# Edits to a nanobody against the sulfur carrier protein ThiS

Target, bacterial ThiS: MTTLVTVNGDIVAFEDAATLGDVVARTVAKPDGSHSDRGIAVAVNQLVIPRADWHTTPLRADDKIEIITAVQGG

Starting nanobody: EVQLVESGGGLVQPGGSLTLSCAASGSTFSFAKMAWYRQAPGKKRELVAEISRSEKTDYMDSVKGRFTISRDNAKNSVYLQMNSLRAEDTAVYYCAAFTPLFGGAYIVHWGQGTLVTVSS

Predicted complex (target, then binder):
């Protein structure tokens, strides 16, 4: 089934096999397929998730994901 | 540019039936998935049923055997037949359509919602 999560306040949909790493990649992707995750902090339900764990962290319905750039304060 | 319009909501007694319809218009002709979601007052929006382009279906446990999702690809429409309705089925029902992206992500198109009230 499709999983809905909140990313920086917006509802987005992912397939049930997606991980936090997929969310980050979608969020920071540029039109040419490149991205930079340098200077990014990621929290799920207010718990910071280390970069090493992003691609092993499964998405659960209604997770609140916050992606914050150190420079932009987003 | 994609517009989803729901219809068929209303007031119905417990044990009753309703059929919800959702028609898509715009440039997108066939979605990878279509779905019905619902949101009761004070609760989170939840997936009720989804159907793939090949008509593979999936349902939340509480509606299995009572609700049937179907789609008409020629009309770009999705339907929800709701039988044996219960008070807990009272919610705003939203149509959703999904366009695939990369990495398992989808673009989600939402309708405006149609209210279903199950009450004596």
């Amino acid at each position: 089934m499709t999983t809905l999560v909140t990313v920086n306040g917006d509802i987005v949909a992912f397939e049930d096999a997606a991980t936090l790493g997929d969310v980050v990649a979608r969020t920071v992707a540029k039109p040419d397929g490149s991205h930079s995750d340098r200077g990014i902090a990621v929290a799920v339900n207010q718990l910071v998730i280390p970069r090493a764990d992003w691609h092993t962290t499964p998405l659960r319905a209604d997770d609140k994901i916050e992606i914050i750039t150190a420079v932009q304060g987003g | 540019e994609v517009q989803l319009v729901e219809s068929g909501g209303g007031l119905v007694q417990p044990g009753g039936s309703l059929t919800l319809s959702c028609a898509a218009s715009g440039s997108t002709f066939s979605f990878a998935k279509m779905a019905w979601y619902r949101q009761a007052p004070g609760k989170k929006r939840e997936l009720v049923a989804e159907i793939s382009r090949s008509e593979k279906t999936d349902y939340m446990d509480s509606v299995k055997g009572r609700f049937t999702i179907s789609r008409d690809n020629a009309k770009n429409s999705v339907y929800l037949q709701m039988n044996s309705l219960r008070a807990e089925d009272t919610a705003v029902y939203y149509c959703a359509a999904f366009t695939p992206l990369f990495g398992g992500a989808y673009i989600v198109h939402w309708g405006q919602g149609t209210l279903v009230t199950v009450s004596s």

The site lay on the target's N-terminal M1 and the strand residues T2, L4 and A13 to E15. Binder G104 and Y106, in CDR3, formed backbone-to-backbone hydrogen bonds with target E15 and A13, respectively. Binder K33 and E50 hydrogen-bonded to target T2, while framework residues Y37 and W110 rested against target L4.

Residues are numbered sequentially along each chain, not by an antibody scheme. All structures and binding effects described here were computed rather than measured.

## 1. K33Y

There was reason to expect that K33Y, in CDR1, made binding weaker. The lysine had hydrogen-bonded to target T2, but the tyrosine candidate could not be placed reliably on the target, so no new contacts could explain the loss. The starting design was retained.

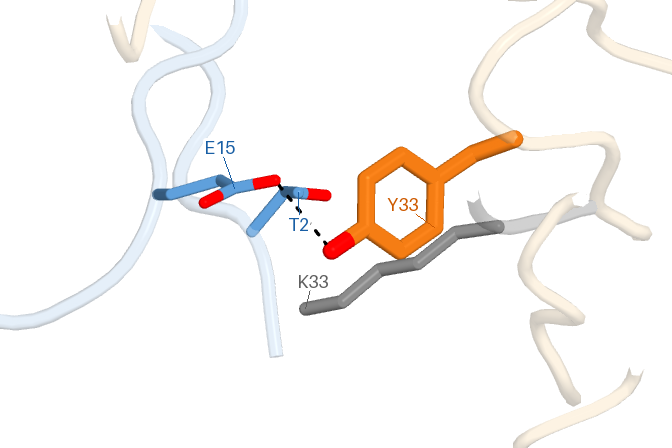
K33Y beside target T2 and E15, with the old side chain in gray, the new one in orange and target residues in blue. Each close-up shows one of several predicted models, with close polar atoms joined by dashes; the text follows the consensus of the predictions, so the two can differ.

## 2. K33Y/Y106L

With K33Y/Y106L in place, predicted binding rose. Binder Y33 exchanged the lysine's hydrogen bond to target T2 for one to E15 and lay against target M1, T2 and E15. In CDR3, L106 preserved the tyrosine's contacts with target T2 and A13 to E15, including the backbone bond to A13. Binder F98 gained contact with target L4, whereas binder L47 and V108 lost target M1 and A13, respectively.

Because K33Y alone had been unfavorable, the smaller leucine may have made room for Y33 on the same patch, although Y106L was not tried alone. Both edits were carried forward.

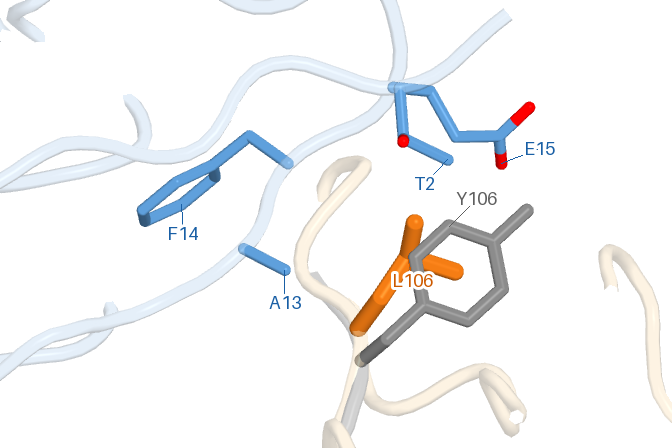
Y106L with target T2, A13, F14 and E15.

## 3. T99E

T99E, when placed in the best design so far, shifted predicted binding favorably. Neither threonine nor glutamate at this CDR3 position touched the target consistently, so contacts did not explain the gain. An effect on loop shape or overall charge was possible. The edit was kept.

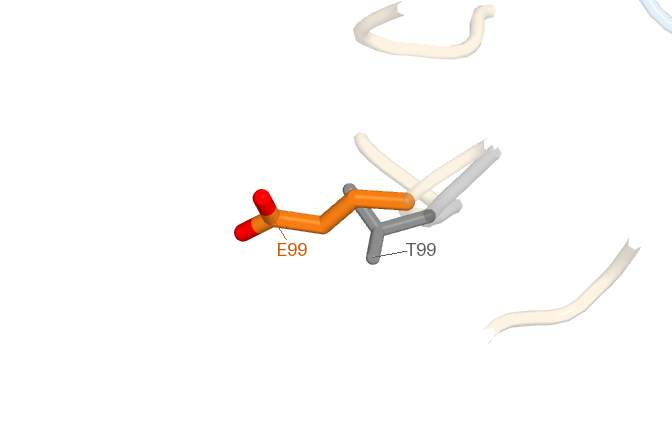
T99E, with no target residue near enough to be drawn.

## 4. Y33R

Y33R was expected to make binding much weaker. It removed the ring that had covered target M1, T2 and E15 and the hydrogen bond to E15, and no dependable binding arrangement emerged. Arginine can pair with glutamate, but charge apparently could not replace the fit of the tyrosine. Y33 stayed.

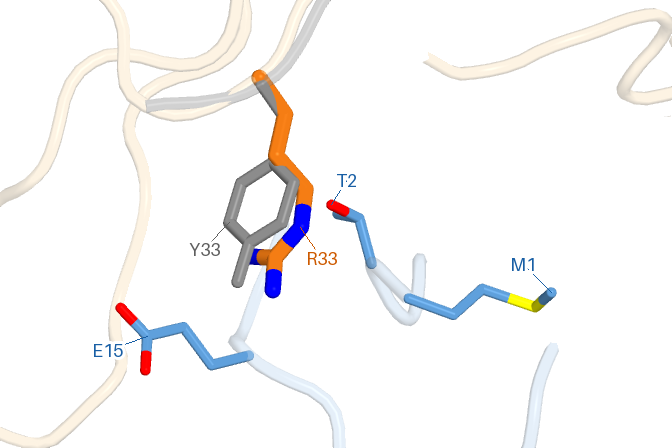
Y33R with target M1, T2 and E15.

## 5. D58W/L106F

With D58W/L106F in place, computed binding fell. In CDR2, W58 touched target M1 as the aspartate had. Binder F106 kept the strand contacts but lacked the backbone hydrogen bond that L106 by now made to target R26. Binder L101 also lost contact with that arginine, although Y33 gained a hydrogen bond to the target M1 backbone.

A looser hold on target R26 may have caused the decline, but the two edits were not separated. Neither was kept.

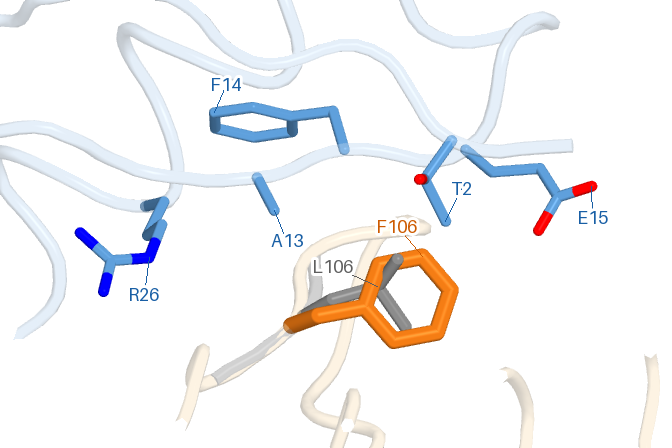
L106F with target T2, A13, F14, E15 and R26.

## 6. G104Y

G104Y, added to the best design so far, produced a large favorable shift in predicted binding. Glycine had offered only a backbone hydrogen bond to target E15. Tyrosine preserved that bond and laid its side chain against target E15 and the loop residues A17 and A18.

Covering these small nonpolar residues probably helped, and replacing a flexible glycine may also have steadied CDR3. The edit was carried forward.

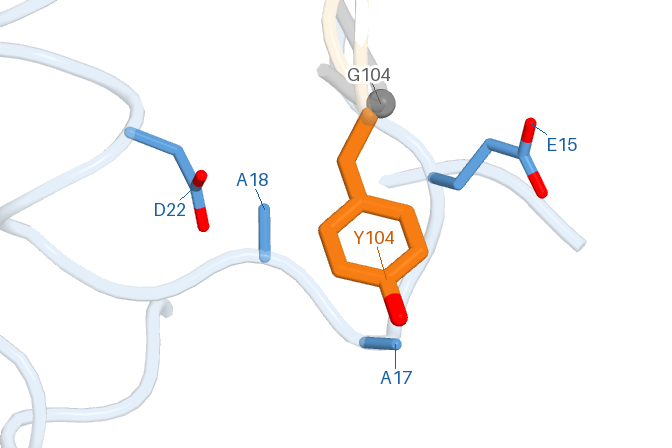
G104Y with target E15, A17, A18 and D22.

## 7. L106V

There was reason to expect much weaker binding from L106V. Leucine had contacted target T2 and A13 to E15, with backbone bonds to A13 and R26, whereas the valine candidate had no reliable placement. Valine is shorter and branches next to the backbone, so it may have filled this space poorly. L106 was retained.

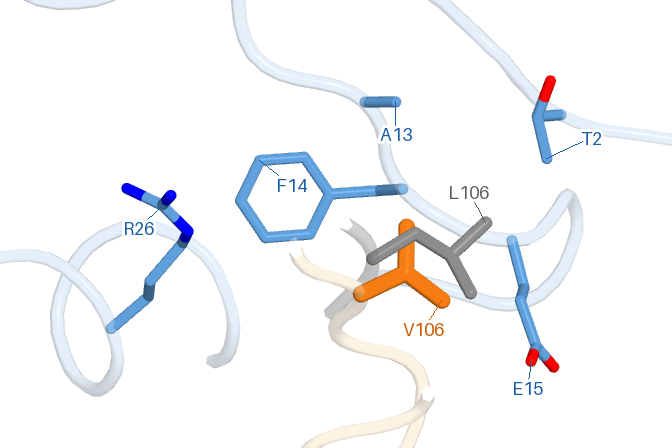
L106V with target T2, A13, F14, E15 and R26.

## 8. Y33L/A105T

With Y33L/A105T in place, predicted binding fell sharply. Binder Y33 had hydrogen-bonded to target E15, and A105 in CDR3 had sat against target F14 and R26. The new complex was too uncertain to assign contacts. A leucine side chain cannot form that hydrogen bond, and threonine might crowd the alanine's space, so either edit could have been responsible. Both were discarded.

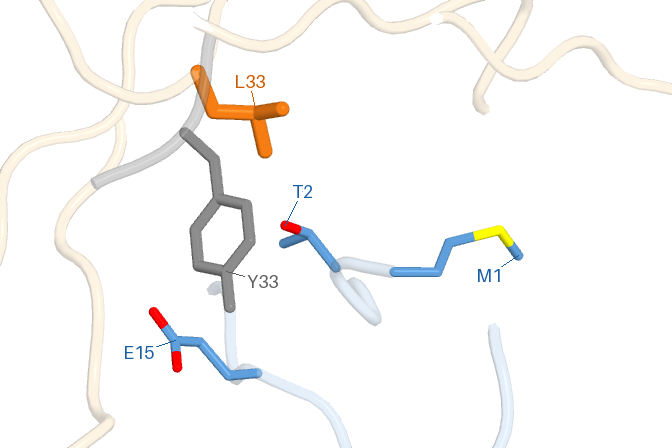
Y33L with target M1, T2 and E15.

## 9. E50M/Y104R

E50M/Y104R, when placed in the best design so far, caused a large unfavorable shift in modelled binding. In CDR2, M50 still touched target M1 and T2 but lost both of the glutamate's hydrogen bonds to T2. Binder R104 kept the tyrosine's contacts, reached target D22 and hydrogen-bonded to the target D16 backbone.

The missing bonds to target T2 offered the simplest explanation, although a cost from the arginine could not be excluded. The pair was dropped.

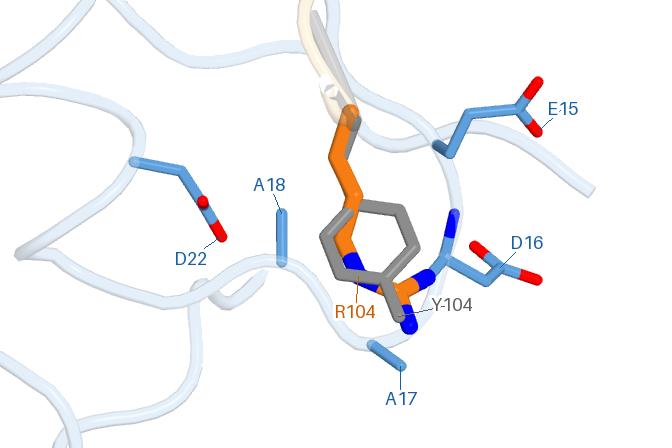
Y104R with target E15, D16, A17, A18 and D22.

## 10. A105M

A105M was expected to weaken binding greatly. Methionine contacted target F14 and R26 as alanine had, but its neighbors suffered. Binder L101 and F102 lost target R26 and A29, respectively, and the L106 backbone no longer bonded to target R26. The longer side chain probably held CDR3 away from the target helix. A105 was retained.

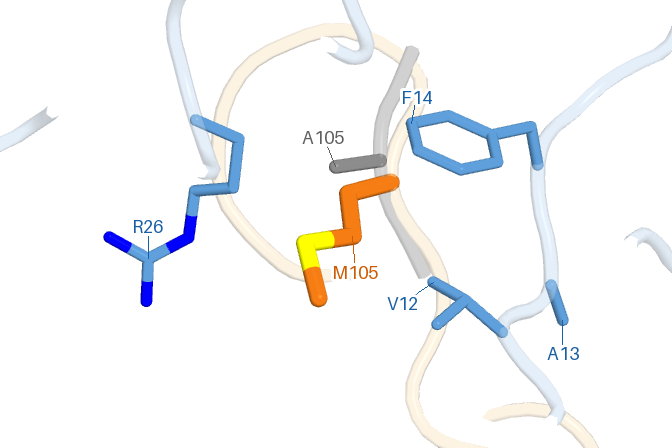
A105M with target V12, A13, F14 and R26.

## 11. Y104L

With Y104L in place, predicted binding stayed about level. Leucine reproduced the backbone bond to target E15 and the contacts with target E15, A17 and A18. This suggested that covering the patch mattered more than having an aromatic ring. The best design so far kept Y104.

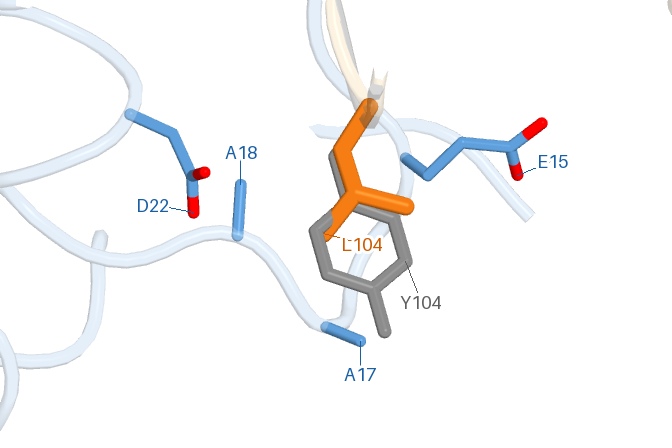
Y104L with target E15, A17, A18 and D22.

## 12. F98T/Y104L

F98T/Y104L shifted computed binding unfavorably relative to the best design so far. In CDR3, F98 had spanned target T2, L4 and A13, whereas T98 only grazed T2. Binder L104 again preserved the tyrosine's contacts, and Y33 gained a hydrogen bond to the target M1 backbone.

Since Y104L alone had made little difference, loss of the phenyl ring at 98 was the likely cause. Neither edit was adopted.

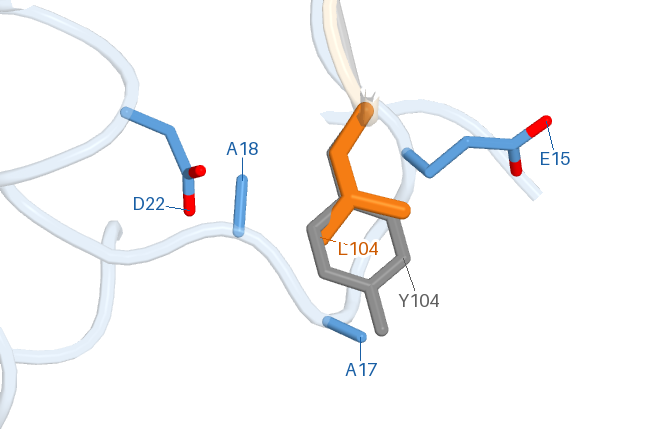
The Y104L edit of this pair, with target E15, A17, A18 and D22.

## 13. F98V/L106W

There was reason to expect that F98V/L106W made binding much weaker. Binder F98 and L106 had both rested on target T2 and A13, and the edited nanobody could not be positioned with confidence. Shrinking one side chain while enlarging the other may have spoiled their shared surface, but their separate effects were unknown. Both edits were rejected.

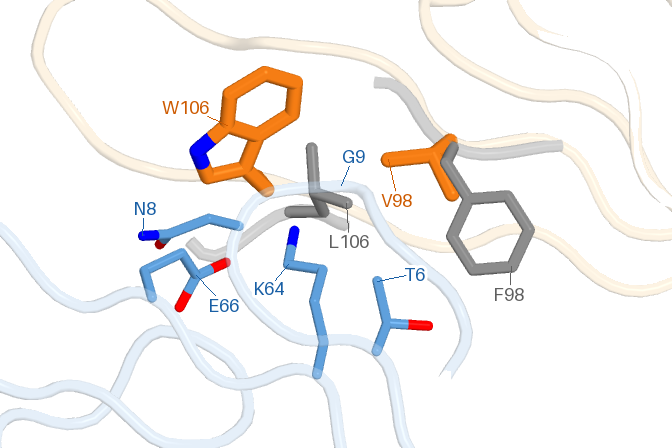
L106W and F98V, with the old binder laid onto the new pose and target T6, N8, G9, K64 and E66 drawn.

## 14. T57Y

With T57Y in place, modelled binding was essentially unchanged. Both residues at this CDR2 position only brushed target M1, so the ring added no substantial contact. Neighboring binder D58 lost its contact with target M1 at no evident net cost. T57 was kept.

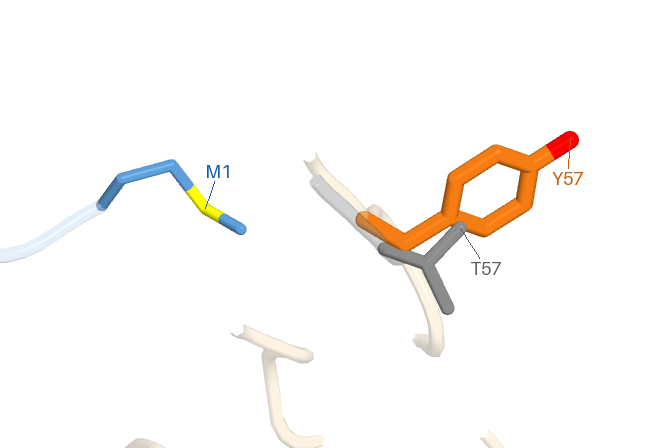
T57Y with target M1.

## 15. E50Q/F98N

E50Q/F98N, when placed in the best design so far, shifted predicted binding far downward. Binder Q50 touched only target M1, having lost the glutamate's packing and both hydrogen bonds at target T2. Binder N98 reached target T2 but not L4 or A13. A new contact between binder Y104 and target D22 evidently did not compensate. Either edit could have contributed, and neither was kept.

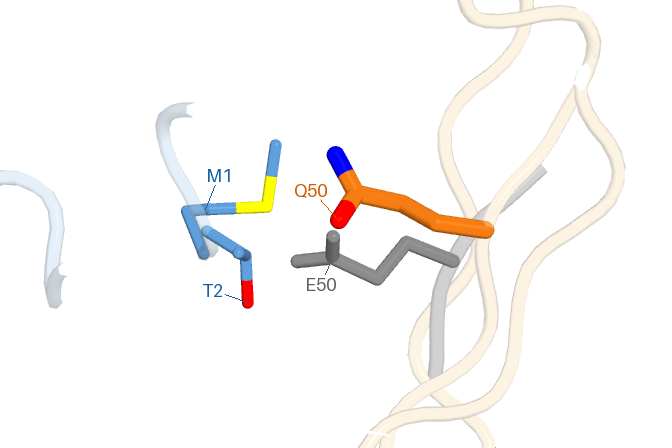
E50Q with target M1 and T2.

## 16. Y104F

Y104F was expected to make binding neither stronger nor weaker. Phenylalanine maintained the backbone bond to target E15 and covered target E15, A17 and A18, implying that the tyrosine hydroxyl contributed little. Y104 remained.

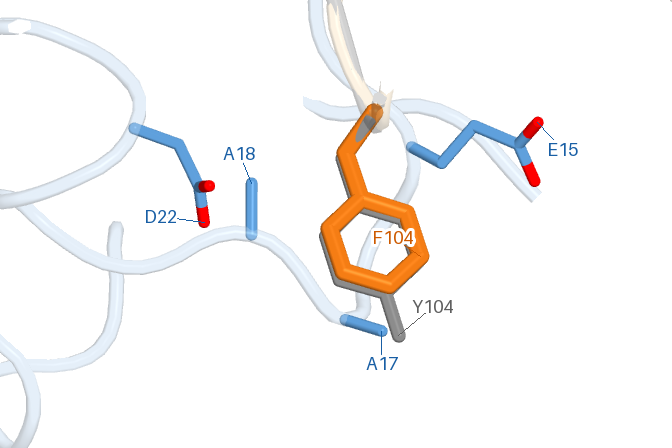
Y104F with target E15, A17, A18 and D22.

## The resulting design and what the predictions favored

The best design overall carried K33Y/T99E/G104Y/Y106L. It was predicted to bind far better than the starting nanobody, and its interface was modelled with confidence.

Final nanobody: EVQLVESGGGLVQPGGSLTLSCAASGSTFSFAYMAWYRQAPGKKRELVAEISRSEKTDYMDSVKGRFTISRDNAKNSVYLQMNSLRAEDTAVYYCAAFEPLFGYALIVHWGQGTLVTVSS

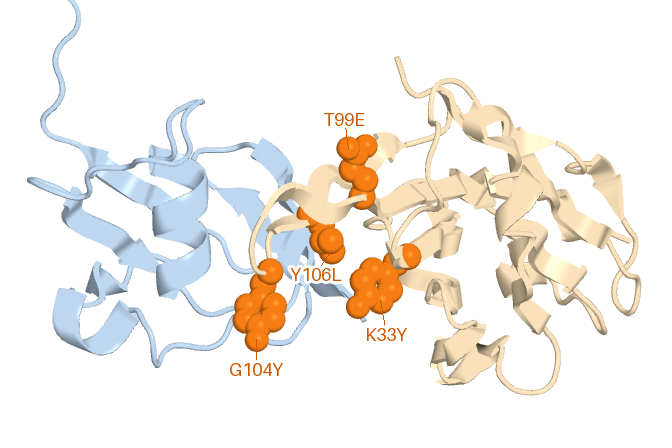
The whole final complex, with the target in pale blue, the binder in pale orange and side chains that differ from the start as orange spheres.

The predictions favored a CDR3 whose backbone paired with target A13 and E15 through binder positions 106 and 104. Position 104 benefited from a sizable side chain over target A17 and A18, with tyrosine, phenylalanine and leucine about equal. Leucine was preferred at 106, a small alanine at 105 beside target F14 and R26, and phenylalanine at 98 across target T2, L4 and A13. Glutamate was favored over threonine at 99 despite making no steady contact.

At the target's N terminus, the predictions favored binder E50, with two hydrogen bonds to target T2, and binder Y33, bonded to target E15, when L106 accompanied it. Binder L101 and F102 lay against the target helix, Y37 and W110 covered target L4, and K44 formed a salt bridge with target D62, although none of these five was varied.

The changes to avoid were a long side chain at binder 105, valine at 106 and arginine at 33. Smaller residues at 98, replacements for E50, and phenylalanine or tryptophan at 106 were also disfavored in the predictions, although that evidence came from paired edits.